The target is a polyhydroxyalkanoic acid system protein from a Planctomycetaceae bacterium. The site combines a strand and loop near its N-terminus with one face of its C-terminal helix, and the binder is a nanobody.

Target sequence: MPAFNAETPHVLGQSEAVERLKSFVDNIREQFKEQVSEMNGEWDDSSLQFSLTTYGFTITGTLNVEDNRVHVDGQLPFAAVAFRGKIQQAIEQELSRALA

Starting nanobody: QVQLQESGGGLVQPGGSLRLSCAASGSDITIYIAGWYRQAPGKQREPVAISYPGGITAYAEPVKGRFTISRDNAQNKVYLQMNSLKPEDTAVYYCWLMLSPGEPGSWGQGTQVTVSS

Folding the sequences together gives this model.
Amino acid sequence: MPAFNAETPHVLGQSEAVERLKSFVDNIREQFKEQVSEMNGEWDDSSLQFSLTTYGFTITGTLNVEDNRVHVDGQLPFAAVAFRGKIQQAIEQELSRALA
Amino acid sequence: QVQLQESGGGLVQPGGSLRLSCAASGSDITIYIAGWYRQAPGKQREPVAISYPGGITAYAEPVKGRFTISRDNAQNKVYLQMNSLKPEDTAVYYCWLMLSPGEPGSWGQGTQVTVSS
Repeated sequence: MPAFNAETPHVLGQSEAVERLKSFVDNIREQFKEQVSEMNGEWDDSSLQFSLTTYGFTITGTLNVEDNRVHVDGQLPFAAVAFRGKIQQAIEQELSRALA
Repeated sequence: QVQLQESGGGLVQPGGSLRLSCAASGSDITIYIAGWYRQAPGKQREPVAISYPGGITAYAEPVKGRFTISRDNAQNKVYLQMNSLKPEDTAVYYCWLMLSPGEPGSWGQGTQVTVSS
């Protein structure tokens, strides 16, 4: 599966960033229900293992929270590779909003 | 490959002000996310101010109300206005720029800020 990655800096520290992202994830299904048809996520300390489906593509990955940034390492279906840049931008934009 | 150059550091008395500038050079530059970080002797580099897309900014608690990040996208520059400086603001200040979504950010070389009587 093709790889993608995204990163967003923050000034919160790890603990506060995790709290904000847990709240964000809890609400994402309702907030983006027209764009996201399925979403699953499991937290392990400061890491989130996730799977979501948008516009018929399933995206999987790991979101890692650090003291000064959040980074996502994930996988796309080959059919979505042309949209890698837009997917990365969308993830970074939503993370920026959650962490600002 | 982008090159980042900070300027505007120096020695200033407590209560003083400095304005740091970060110039990005290269072709076809876009500034997507910008940050200012600092590293005091014996400490880890820490973020102090971040400029996100859409005019959204965030500041570390010790600098809120005193520091302002801004940018001039037409000139590919990012600024940090530092007011009411304190001795604990003494550090090397680095700019960090993410120029495209999904690409690693780039670091500047750093500029020394010293706040002392």

Residues are numbered sequentially along each chain, not by an antibody scheme. All structures and outcomes here are predictions, and none has been checked by experiment.

In the starting model, the nanobody's Ile33, Ile50, Tyr52 and Trp96 gather around the target's Pro9, while framework Pro47 rests against the target's Val11 and Asn68. CDR3 spans strand and helix: Met98 lies against the target's Glu7, Pro101 meets its Gln89, and the Gly102 backbone hydrogen-bonds to its Glu92.

## Candidate 1: Y52W

Y52W, in CDR2, is computed to be strongly unfavorable. Tyr52 hydrogen-bonds to the backbone of the target's Pro9 and lies against Ser96 and Ala100 on its helix, bridging the two halves of the site. With tryptophan, no reliable complex is predicted. The indole is still aromatic, but it is bulkier and lacks the hydroxyl, so it probably cannot reproduce that fit.

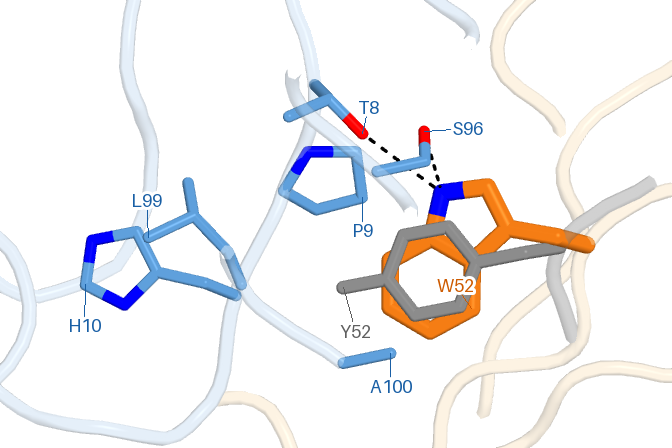
Y52W near the target's Pro9, Ser96 and Ala100, with the old side chain gray, the new one orange and target residues blue. These views use one predicted model apiece and draw its polar contacts as dashes; some don't hold up in repeat predictions, and the text doesn't count them.

## Candidate 2: T30N

The CDR1 replacement T30N is computed to be about neutral. Neither threonine nor asparagine keeps any lasting contact with the target, so exchanging these small polar residues leaves the interface little to respond to.

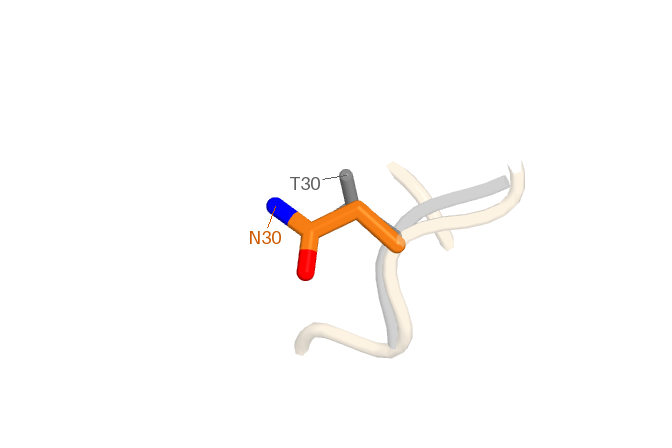
T30N, with no target residue close enough to be drawn.

## Candidate 3: Y52S

Y52S is computed to be unfavorable by a wide margin, and the nanobody no longer finds a dependable pose. Serine keeps a hydroxyl, but holds it much closer to the main chain. It probably cannot reach the target's Pro9 backbone, and it has no ring to lay against the helix.

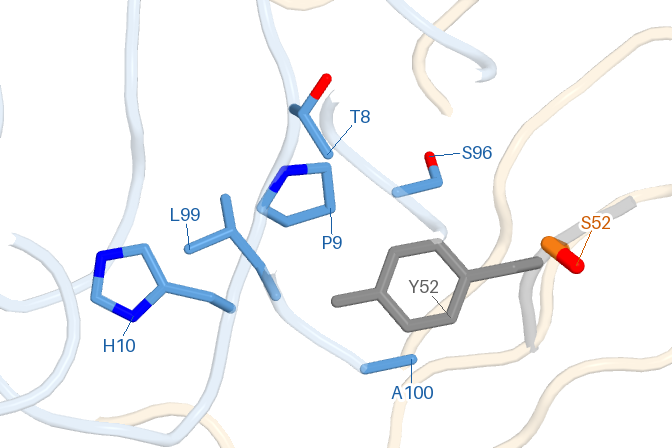
Y52S laid onto the earlier pose, with the target's Pro9, Ser96 and Ala100.

## Candidate 4: I50D

For I50D, in CDR2, the computed effect is sharply unfavorable. Ile50 nestles against three consecutive target residues, Pro9, His10 and Val11, whereas the aspartate variant has no convincing placement. A likely reason is that a carboxylate is costly to strip of water, and this largely nonpolar patch offers little in return.

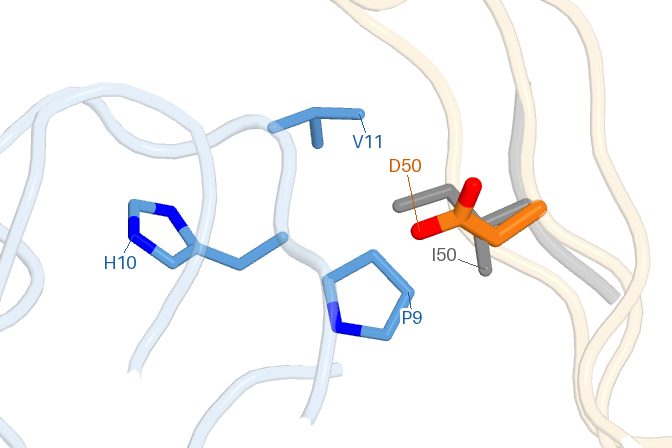
I50D laid onto the earlier pose, with the target's Pro9, His10 and Val11.

## Candidate 5: Y52K

Y52K is computed to be very unfavorable, with no trustworthy model of the complex. Lysine is long and can donate hydrogen bonds, but it substitutes a flexible, charged chain for a flat ring. That seems a poor match for the space between the target's Pro9 and Ala100.

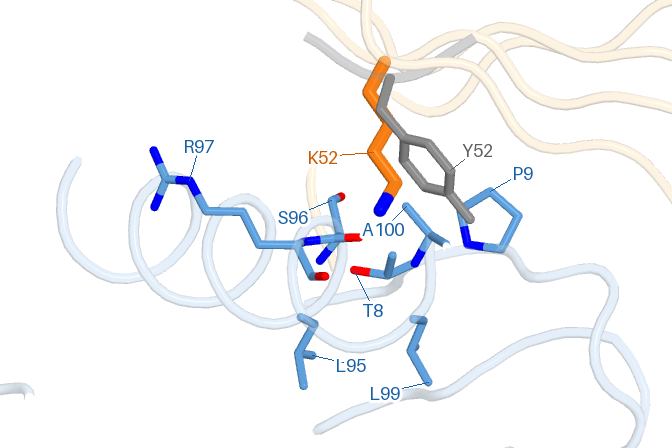
Y52K laid onto the earlier pose, with the target's Pro9, Ser96, Arg97 and Ala100.

## Candidate 6: I56Y

I56Y, also in CDR2, is computed to be favorable. Ile56 only grazes the target's Ala100, while tyrosine settles against both Ala100 and Arg97. An aromatic ring is a good partner for arginine's long chain and flat guanidinium group, and the wider coverage of the helix plausibly explains the gain. This becomes the best design so far.

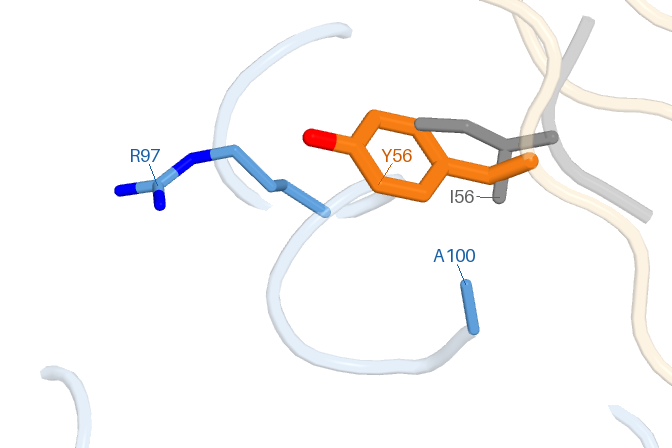
I56Y beside the target's Arg97 and Ala100.

## Candidate 7: M98Y

Adding M98Y in CDR3 is computed to be highly unfavorable. Met98 lies along the target's Glu7, but with tyrosine the binding pose becomes uncertain. A broad, rigid ring may not fit where a slender, flexible chain does.

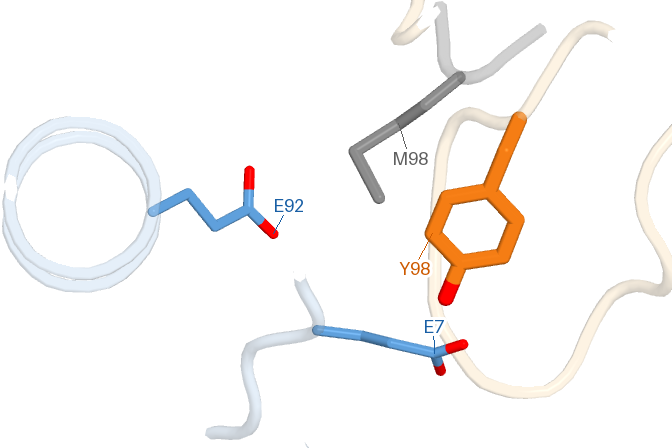
M98Y with the target's Glu7 and Glu92.

## Candidate 8: M98R

With M98R, the change is computed to be favorable. Where methionine simply rests on the target's Glu7, arginine hydrogen-bonds to that residue's backbone and forms a salt bridge with the target's Glu92. The nanobody's Tyr32 also gains a hydrogen bond to Glu92. A flexible chain with a positive tip appears well suited to this acidic spot, linking strand to helix. The best design so far now carries I56Y+M98R.

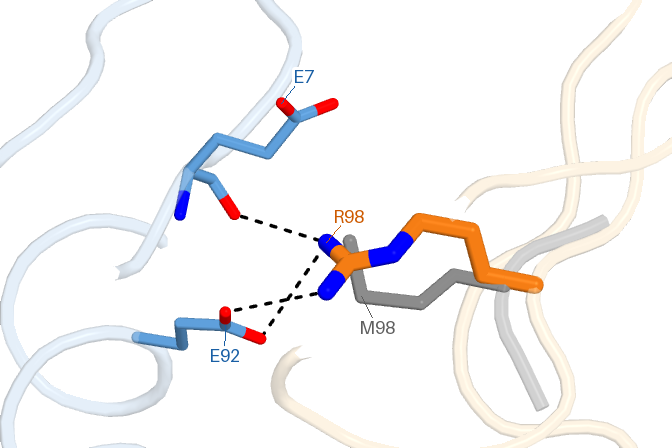
M98R with the target's Glu7 and Glu92.

## Candidate 9: T30N

On this new background, T30N is again computed to be roughly neutral. Position 30 of the nanobody has no consistent target partner with either side chain, and the replacement is not kept.

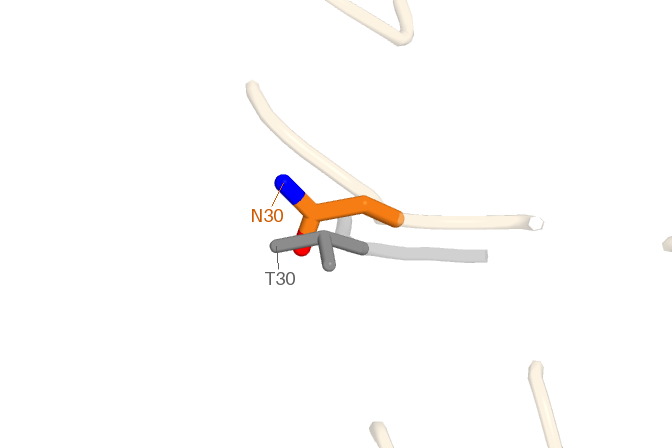
T30N, shown without target residues because none is near enough.

## Candidate 10: A58G+Y59D+G102R

The combination A58G+Y59D+G102R is computed to be strongly unfavorable. In CDR2, Ala58 sits against the target's Ala100, whereas glycine only brushes Ala100 and Val11. Asp59, like the tyrosine it replaces, scarcely reaches the target's Val11. In CDR3, Arg102 makes a salt bridge with the target's Glu92 in place of glycine's backbone hydrogen bond.

Nearby, the nanobody's Arg98 gains a salt bridge with the target's Glu7, and Pro101 gains contact with Glu7 and Glu92. Against that, the nanobody loses Tyr32's hydrogen bond to Glu92, Ile50's packing against His10 and Tyr52's packing against Pro9. The extra charge pairs apparently do not make up for a looser central fit, although no single replacement can be blamed.

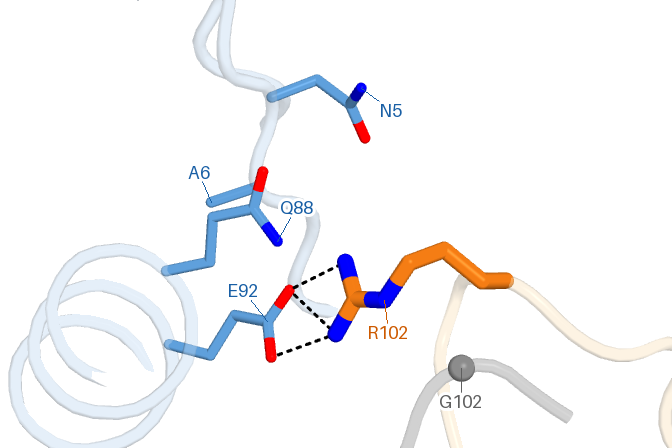
G102R with the target's Asn5, Gln88 and Glu92, the old binder laid onto the new pose.

## Candidate 11: I50A+Y52V+R98P

I50A+Y52V+R98P is computed to be heavily unfavorable, leaving no credible pose. Alanine shortens the side chain that covers the target's Pro9 to Val11. Valine removes the ring that touches the target's Thr8, Pro9, Ser96 and Ala100, along with its hydrogen bond. Proline can reproduce neither arginine's hydrogen bond to Glu7 nor its salt bridge to Glu92. Any of these losses could matter, and this candidate cannot separate them.

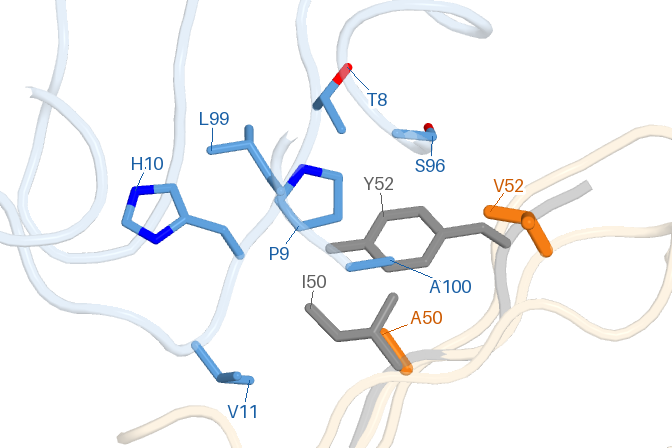
Y52V and I50A laid onto the earlier pose, with the target's Pro9, His10, Val11, Ser96 and Ala100.

## Candidate 12: Y52N

The computed result for Y52N is markedly unfavorable, and the complex is no longer predicted with confidence. Asparagine can donate a hydrogen bond, but it is probably too short to reach the target's Pro9 backbone while also covering Ser96 and Ala100, as tyrosine does.

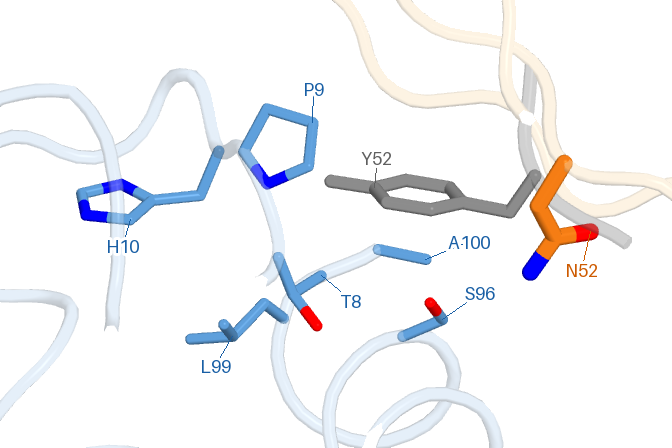
Y52N laid onto the earlier pose, with the target's Thr8, Pro9, Ser96 and Ala100.

## Candidate 13: Y52L

Y52L is computed to be far into the unfavorable range, again without a well-defined pose. Leucine offers nonpolar surface, but its side chain cannot hydrogen-bond to the target's Pro9. Taken together, the replacements here suggest that the position needs tyrosine's particular combination of reach, flat shape and terminal hydroxyl.

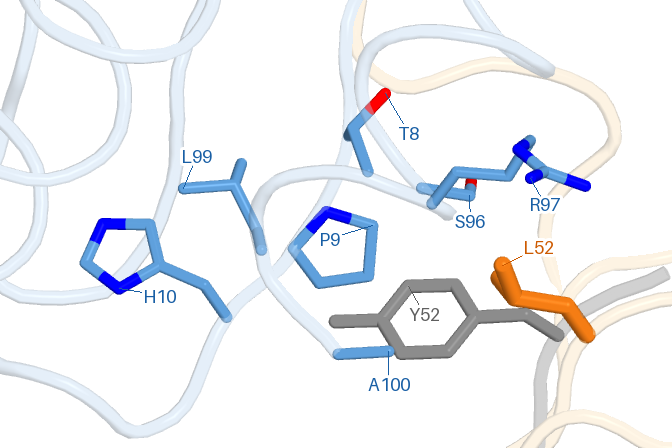
Y52L laid onto the earlier pose, with the target's Thr8, Pro9, Ser96 and Ala100.

## Candidate 14: T30N+Y56I+R98K

Together, T30N+Y56I+R98K are computed to be favorable. Asn30 stays clear of the target, as threonine does. Lys98 preserves both of arginine's interactions, the hydrogen bond to the target's Glu7 backbone and the salt bridge with Glu92. Returning to Ile56 gives up tyrosine's packing against the target's Arg97 and Ala100, and a hydrogen bond it makes to Arg97 in the best design so far, leaving only a glancing touch on Ala100. The nanobody's Tyr52 also loses its packing against the target's Thr8 and Pro9, though it keeps its hydrogen bond.

These contacts do not explain the gain. Lysine's smaller tip may sit more comfortably between strand and helix, but R98K is not tested alone, so the credit belongs to the set. All three replacements are carried forward.

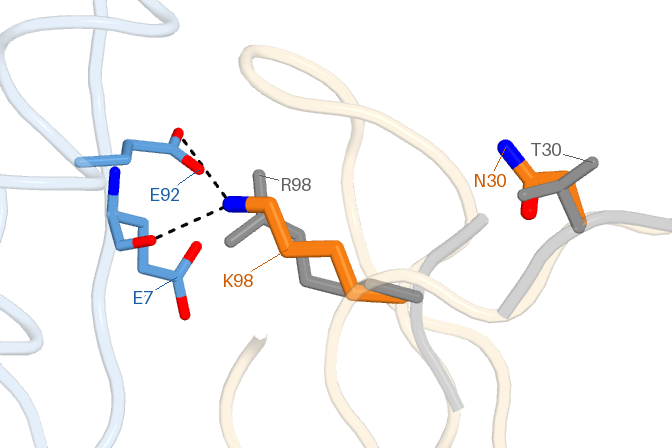
R98K and T30N, with the target's Glu7 and Glu92.

## Candidate 15: Y59M

Y59M is computed to be essentially neutral and is not adopted. Tyrosine and methionine both just skim the target's Val11, suggesting that the ring contributes little at this edge of the interface.

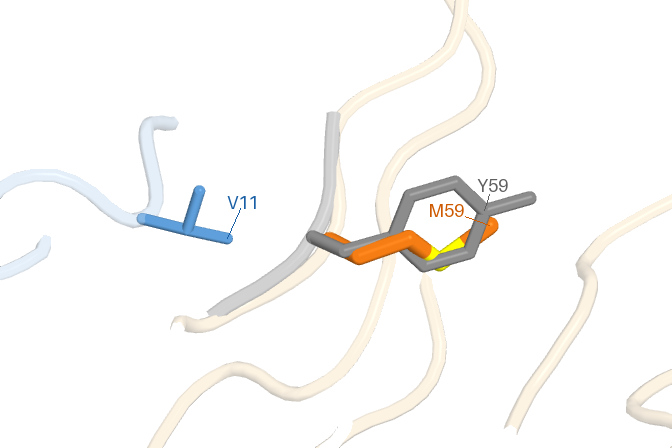
Y59M near the target's Val11.

## Candidate 16: Y59L

Little changes with Y59L, which is computed to be about neutral as well. Leucine makes the same marginal contact with the target's Val11 as tyrosine, so the branched chain appears to find no additional surface. Tyr59 stays.

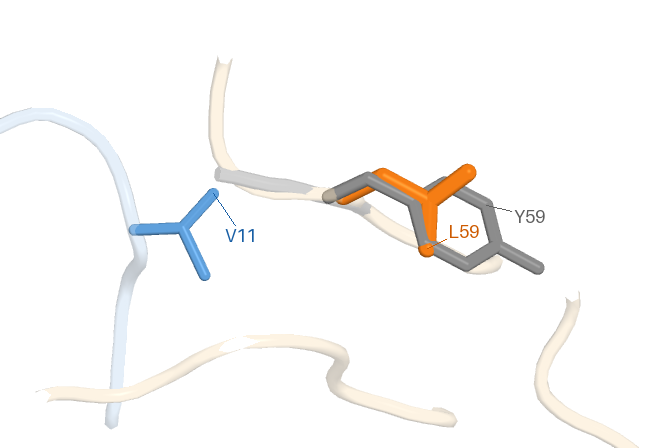
Y59L near the target's Val11.

## The final design

The overall best is candidate 14, which differs from the starting nanobody only by T30N+M98K. Relative to the start it is computed to be strongly favorable, and its interface is predicted with confidence.

Final nanobody: QVQLQESGGGLVQPGGSLRLSCAASGSDINIYIAGWYRQAPGKQREPVAISYPGGITAYAEPVKGRFTISRDNAQNKVYLQMNSLKPEDTAVYYCWLKLSPGEPGSWGQGTQVTVSS

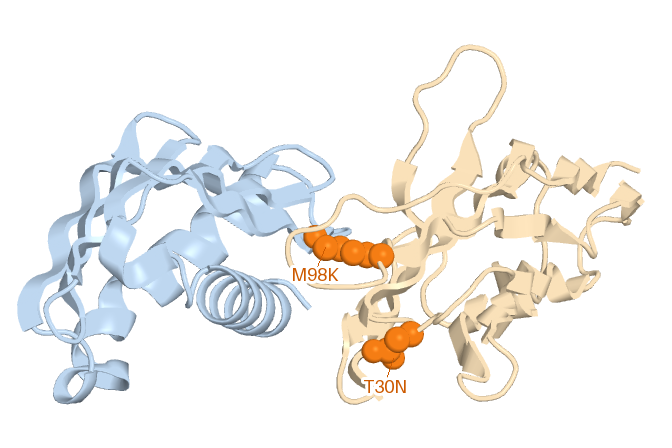
The final complex, with the target pale blue, the nanobody pale orange and the side chains that differ from the start as orange spheres.

The predictions favor a close, mostly nonpolar fit around the target's Pro9 to Val11, supplied by the nanobody's Ile33, Pro47, Ile50 and Trp96, with Ala58 against the target's Ala100. Tyr52 ties the Pro9 backbone to the helix, and every alternative tried there, whether larger, smaller, polar, charged or aliphatic, is computed to be strongly unfavorable. Aspartate at nanobody position 50 is likewise one to avoid.

At the acidic end of the site, the predictions favor a flexible, positive side chain at nanobody position 98, lysine or arginine rather than tyrosine, to join the target's Glu7 backbone to Glu92. Tyr32 and the Gly102 backbone add hydrogen bonds to that same glutamate, while the combination that adds further salt bridges but loosens the central packing fares much worse. Tyrosine at nanobody position 56 helps in one background yet is dispensable in the final design, and positions 30 and 59 are indifferent to the single replacements tried.